# Side-chain replacements in a minibinder for a microcompartment protein

A histidine sits on a β-strand of our target, a microcompartment protein, amid small polar and hydrophobic side chains. Its ring can both make hydrogen bonds and offer a flat face for packing. The binder, an 87-residue helical minibinder, lays its second and third helices across this site.

Target sequence: MSNGGAAQSPASASPAPAPAARGGNDALGLVETKGLVGLIEGTDAMLKAANVTLAGRVQVGGGFVTTMVRGDVGSVRAAVEAGAEAAGRVGELVSAHVIPRPDPSLLKVFLA

Starting binder sequence: SLEEEYERLKREYERTRAELERVLASSKNEKLKQPSFPFAMTIAYMVKLFEEVENTDDPAKKQELLDDMAFLNRNLKRDVEKAKRFQ

Predicted starting complex, target first:
């Protein structure tokens, strides 16, 4: 069952501030693969290795797909390492990057 | 010397990017002549960091941005090394 409970915030206390983001920037992890096998295995490994959330997927053609995850920088580093290793073992790993403090305006372009 | 560190990181970025373009241009596989999406995304973010450093007066904020630039330069270098192995 997916983790849907954290999305609810039914606090009715009006002067209390909404739960602010914890002030830390969420890091962005990016793993690009060529072919479905590496994509599936790499994505599975990323999600199992650390507390990260699947943020999106970009297909640039020719079987090249980038999977993106969000979380704190330590979790994202661990996820990207695990995903890259898994993808490279079973398929074709193209690239793996971590952006520790991504610019929100840049993210809007690709994580709509 | 935050200014000296900024210029050093900027030159490092420019060298890394030029090296990748050279490696990709020499590839015999047309599909491998283009940078990866994570590399392209990192370049786009690096350009935003340059703009932010040049518009920031706060030394603590500037140091944070330079640390991000150094980290991203290491990502770009790893991609160059991987691209060389595909030759």
């Amino acid at each position: 069952m997916s983790n849907g409970g954290a999305a609810q915030s039914p606090a009715s206390a009006s002067p209390a501030p909404a739960p602010a983001a914890r002030g830390g920037n969420d890091a962005l992890g990016l793993v690009e693969t060529k072919g479905l096998v590496g994509l599936i295995e790499g994505t599975d490994a990323m999600l199992k290795a650390a507390n990260v959330t699947l943020a999106g997927r970009v297909q640039v053609g020719g079987g090249f797909v980038t999977t993106m995850v969000r979380g704190d920088v330590g979790s994202v580093r661990a996820a990207v390492e695990a995903g890259a290793e898994a993808a490279g073992r079973v398929g074709e790993l193209v690239s793996a990057h971590v952006i520790p403090r991504p610019d929100p305006s840049l993210l809007k372009v690709f994580l709509a | 010397s935050l200014e000296e560190e900024y210029e050093r990181l900027k030159r490092e970025y420019e060298r890394t990017r030029a090296e990748l373009e050279r490696v990709l241009a020499s590839s015999k596989n047309e599909k491998l002549k283009q940078p990866s999406f994570p590399f392209a995304m990192t370049i786009a973010y690096m350009v935003k960091l340059f703009e932010e450093v040049e518009n920031t007066d706060d030394p603590a904020k500037k140091q944070e941005l330079l640390d991000d630039m150094a980290f991203l330069n290491r990502n770009l270098k790893r991609d160059v090394e991987k691209a060389k192995r595909f030759q």

All structures and binding effects here come from a predictive model, and none was measured in a laboratory. The histidine is target His97, and each mutant is made from, and compared with, the best design so far.

Mutant 1. Does T42H help or harm binding? Prediction: it harms binding greatly. Binder Thr42, in helix 2, rests against target His97 and hydrogen-bonds to it. With histidine here, the model finds no reliable placement for the binder, perhaps because a ring cannot fit where the short threonine does.

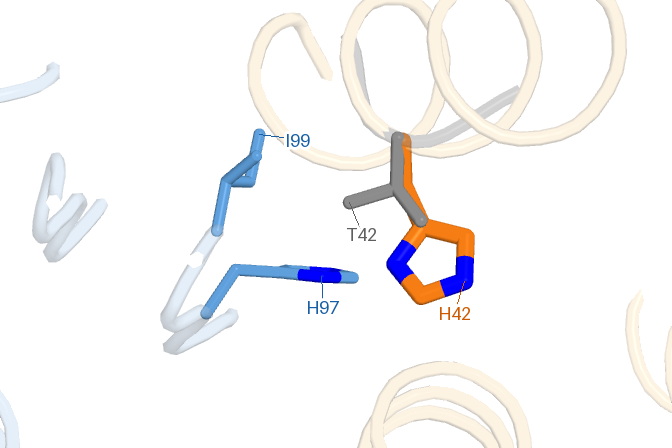
T42H near target His97 and Ile99, with the old side chain gray, the new one orange and target residues blue. These views use one predicted model apiece and draw its polar contacts as dashes; the description keeps to bonds found in a majority of the models.

Mutant 2. Is binding lost with S36R? Prediction: yes, it declines sharply. Binder Ser36, in the loop before helix 2, hydrogen-bonds to target Ser95. The arginine mutant has no dependable bound structure, suggesting that a long, charged chain cannot stand in for this close polar contact.

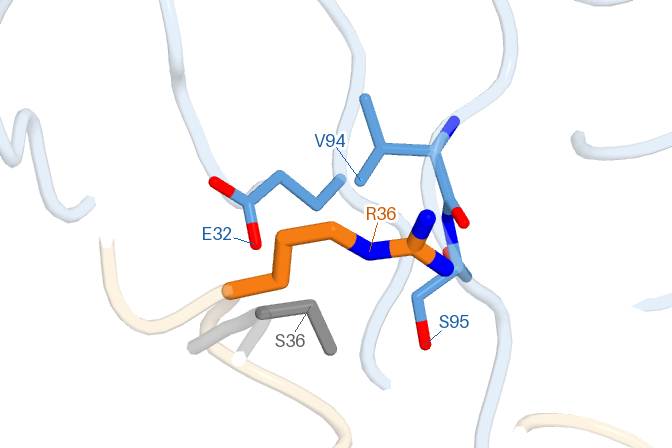
S36R laid onto the earlier design's pose, near target Glu32, Val94 and Ser95.

Mutant 3. Does the D79Y mutant lose affinity? Prediction: yes, a great deal. Binder Asp79, in helix 3, hydrogen-bonds to target Ser95 and His97 and lies against the histidine. Tyrosine removes the charge and adds bulk, either of which could explain why the docking becomes uncertain.

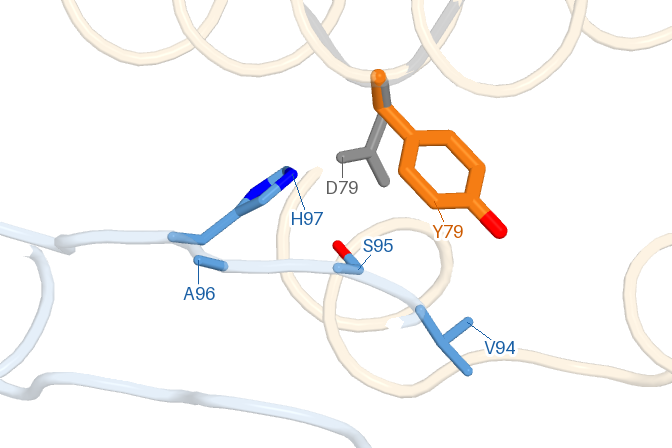
D79Y laid onto the earlier design's pose, beside target Val94 through His97.

Mutant 4. If D79E were made, would binding suffer? Prediction: yes, severely. Glutamate keeps the charge and adds just one methylene, yet the model again cannot settle on a complex. Aspartate's short reach probably matters, since charge alone is not enough.

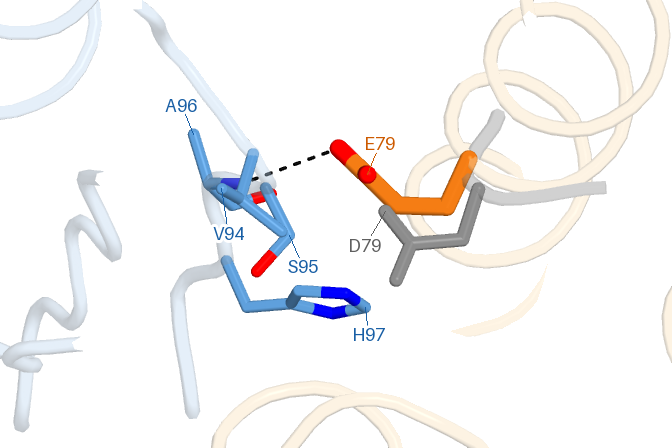
D79E beside target Val94, Ser95, Ala96 and His97.

Mutant 5. Is F37Y a help or a harm to binding? Prediction: a harm. Binder Phe37, in helix 2, nestles among target Leu30, Val58, Val60, Thr66 and Phe110, while its backbone hydrogen-bonds to target Glu32. The mutant's placement is unreliable, but burying a hydroxyl in this mostly oily patch is a plausible cost.

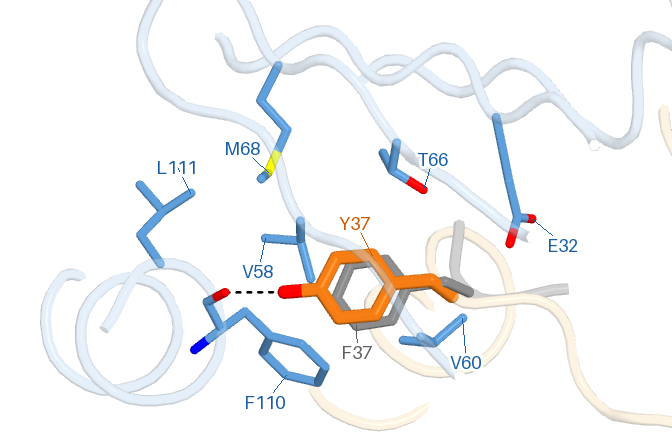
F37Y among target Glu32, Val58, Val60, Thr66 and Phe110.

Mutant 6. Does binding decline with P38A? Prediction: yes, steeply. Binder Pro38, early in helix 2, fits against target Leu30, Glu32, Thr66, Ser95 and His97. Alanine yields no trustworthy complex, possibly because it lacks both the shape of proline's ring and its restraint on the backbone.

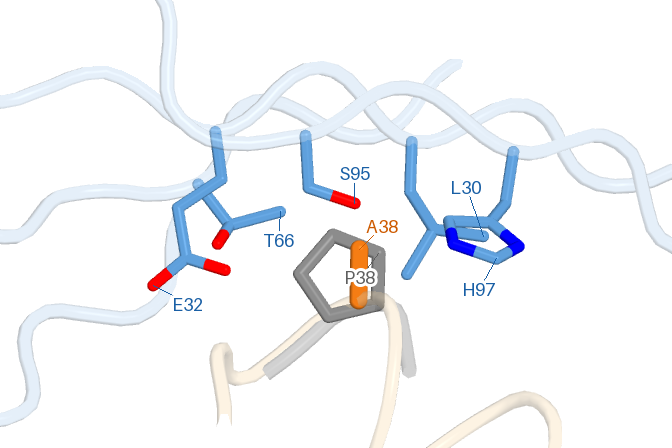
P38A with target Leu30, Glu32, Thr66, Ser95 and His97.

Mutant 7. Does F37M cost the binder affinity? Prediction: yes, much affinity is lost. Methionine is hydrophobic but flexible, and it leaves the bound arrangement in doubt. Together with the milder loss for tyrosine, this suggests that the patch around target Leu30 and Phe110 prefers a flat, nonpolar ring.

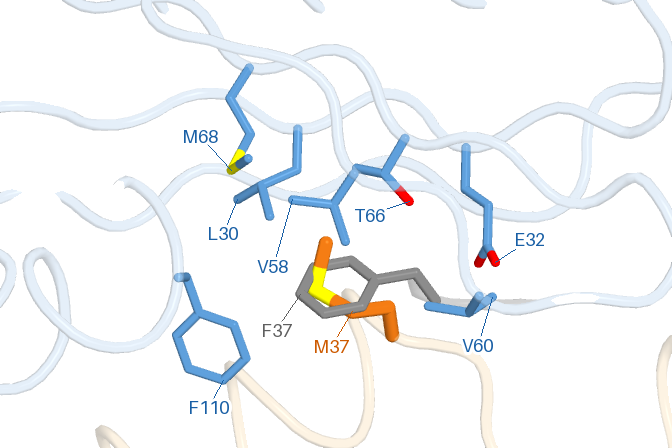
F37M among target Leu30, Val58, Val60, Thr66 and Phe110.

Mutant 8. Would binding suffer under K48N/D79F? Prediction: yes, badly. Binder Lys48, in helix 2, only grazes target Asp103 and Ser105, while phenylalanine cannot make the side-chain hydrogen bonds of binder Asp79. No clear binding mode emerges. The earlier mutants make position 79 the likelier cause, but K48N is not tested alone.

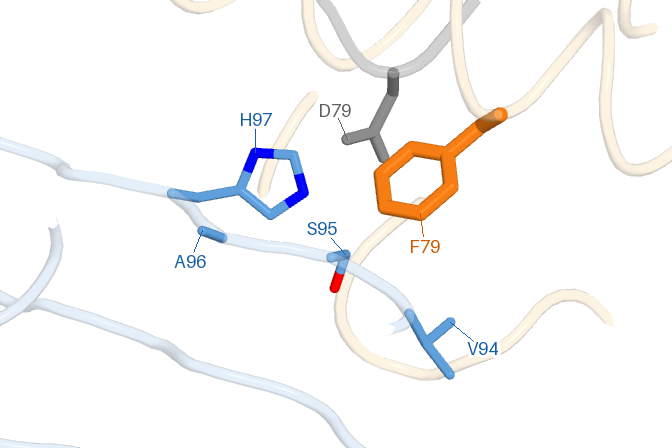
D79F beside target Val94, Ser95, Ala96 and His97.

Mutant 9. Does P38M help binding or harm it? Prediction: it does serious harm. Methionine offers more hydrophobic surface than proline, yet the binder cannot be placed with confidence. Since alanine also fares poorly, the space between target Leu30 and His97 seems to suit proline's compact, rigid form.

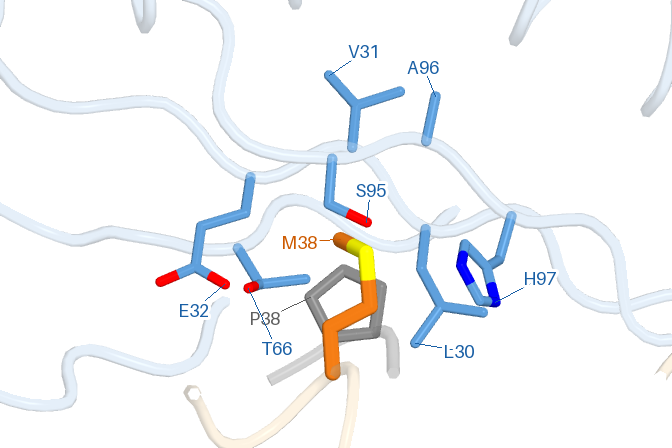
P38M laid onto the earlier design's pose, near target Leu30, Glu32, Thr66 and His97.

Mutant 10. Is binding lost with P38T/N75I? Prediction: yes, it falls a long way. Binder Asn75, in helix 3, touches target His97 and hydrogen-bonds to the backbone of target Val98. Isoleucine's side chain cannot make that bond, and threonine removes the proline ring. Either replacement could account for the poorly defined complex.

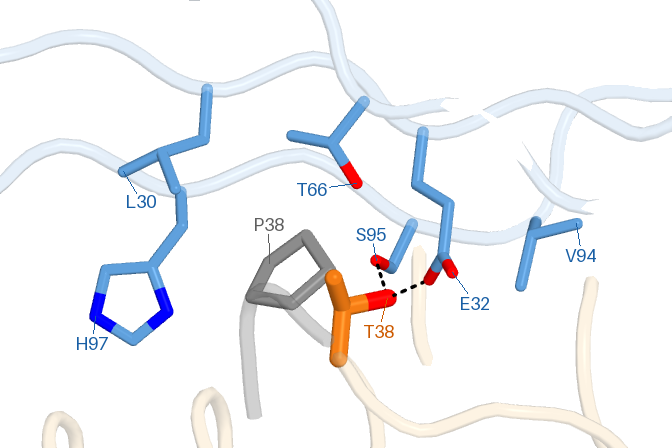
P38T with target Leu30, Glu32, Thr66, Ser95 and His97.

Mutant 11. Does the M41F mutant lose affinity? Prediction: yes, heavily. Binder Met41, in helix 2, lies against target Leu30, Leu106 and Phe110. The mutant's contacts cannot be read reliably, but a rigid ring may fail to fit where methionine can bend. The starting binder remains the best design so far.

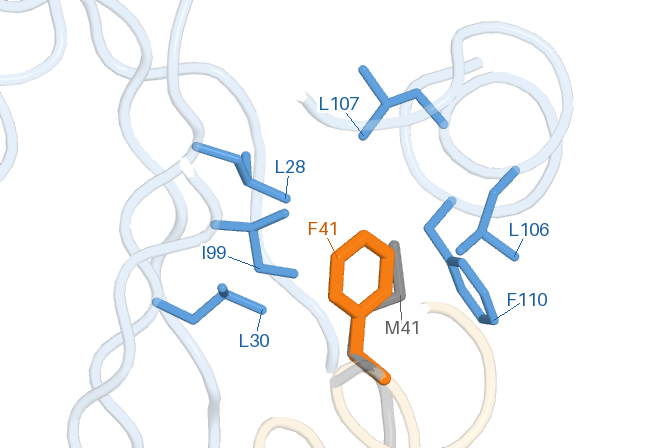
M41F laid onto the earlier design's pose, near target Leu30, Ile99, Leu106 and Phe110.

Mutant 12. If K82I were made, would binding suffer? Prediction: no, it would improve greatly. Binder Lys82, in helix 3, contacts target Leu93. Isoleucine keeps that contact and extends it to target Val94 and Ser95. A branched, uncharged side chain probably covers this stretch more snugly than lysine. K82I is carried forward.

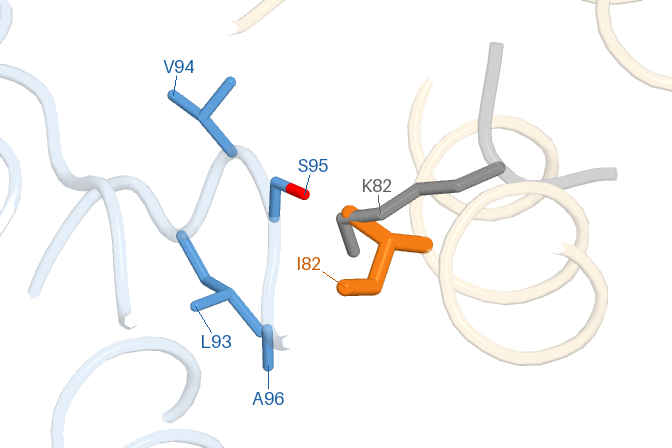
K82I beside target Leu93, Val94, Ser95 and Ala96.

Mutant 13. Does N29E/F39T help or harm binding? Prediction: it helps. Binder loop residue Asn29 has no stable target contact, whereas Glu29 forms a salt bridge with target Lys34. Binder position 39, in helix 2, only brushes target Ser95 and His97, before and after. Elsewhere, binder Arg78 pairs with target Glu81, and binder Arg74 no longer sits near the like charge of target Arg77, although binder Pro38 and Asp79 lose their contacts with target Ser95. Better charge matching may explain the gain, but neither replacement can be credited alone. Both are kept.

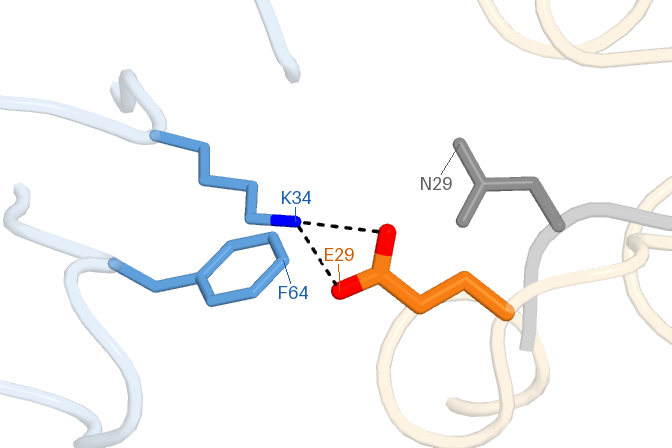
N29E near target Lys34 and Phe64, with the old binder laid onto the new pose.

Mutant 14. Is binding lost with T39H? Prediction: yes, it declines. Binder Thr39 skims target Ser95 and His97, and histidine skims only His97, which explains little. Farther off, binder Glu29 loses its salt bridge and binder Leu32 leaves target Phe64 and Val94. These losses may outweigh new contacts made by binder Ser36, Pro38 and Met41. Thr39 stays.

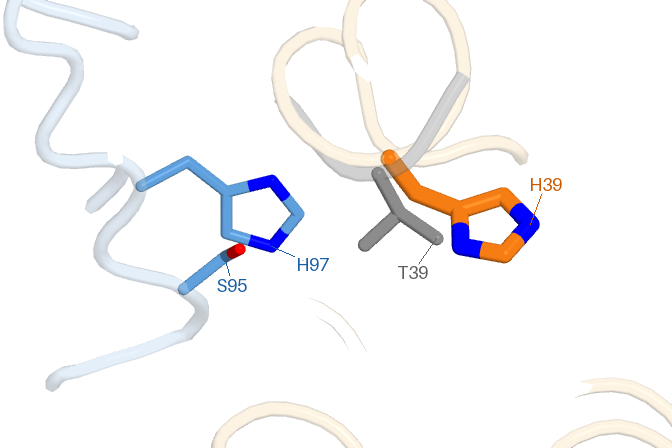
T39H near target Ser95 and His97.

Mutant 15. Does the Y45Q mutant lose affinity? Prediction: no, it gains affinity. Binder Tyr45, in helix 2, lies against target Ile99, Pro102, Asp103 and Leu106 and hydrogen-bonds to the Asp103 backbone. Glutamine keeps that bond and most of the packing, and also bonds to the backbone of target Arg101. Its amide, both donor and acceptor, may suit this loop better. Nearby, binder Ala44 meets target Leu106, and binder Lys48 trades a salt bridge with target Asp103 for a hydrogen bond to target Ser105. Y45Q is carried forward.

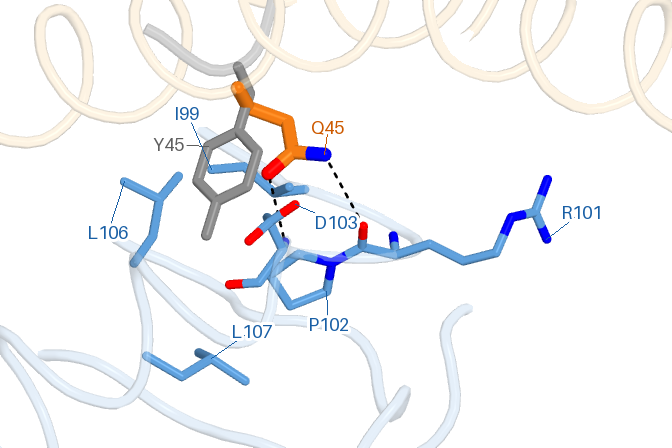
Y45Q with target Ile99, Arg101, Pro102, Asp103 and Leu106.

Mutant 16. Would binding suffer with D58A? Prediction: no, it would hold about steady. Binder position 58 lies in a loop and makes no lasting target contact as either aspartate or alanine, which probably explains the indifference. The replacement is not kept.

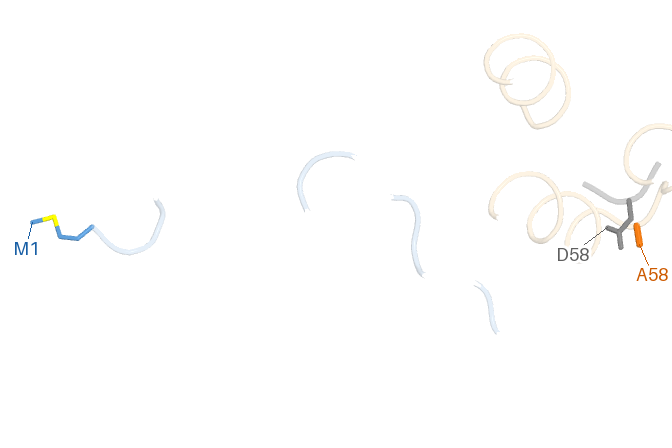
D58A with target Met1.

The best design overall carries N29E/F39T/Y45Q/K82I. It has a confidently modelled interface and is predicted to bind far better than the starting binder.

Final binder sequence: SLEEEYERLKREYERTRAELERVLASSKEEKLKQPSFPTAMTIAQMVKLFEEVENTDDPAKKQELLDDMAFLNRNLKRDVEIAKRFQ

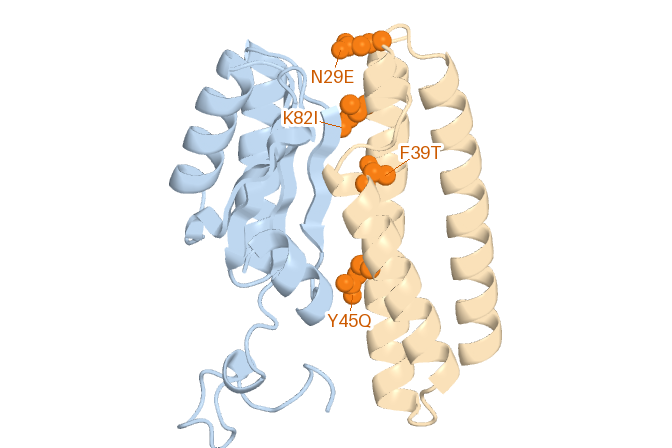
The final complex, with the target pale blue, the binder pale orange and side chains that differ from the start as orange spheres.

What does this target want from a binder? Around target Ser95 and His97, the predictions favor short polar side chains: binder Ser36, Thr42 and Asp79, probably joined by Asn75. On the hydrophobic patch around target Leu30 and Phe110, they favor a plain aromatic ring at binder position 37, proline at 38 and flexible methionine at 41.

Toward the edges, the predictions favor a branched hydrophobic residue at binder position 82 and an amide at 45 that can reach the target's loop backbone. They also favor an acid at 29, facing target Lys34, in combination with threonine at 39. They argue against lengthening the central polar side chains, replacing the proline or reshaping the hydrophobic contacts, where even replacements as conservative as D79E and F37Y are expected to weaken binding.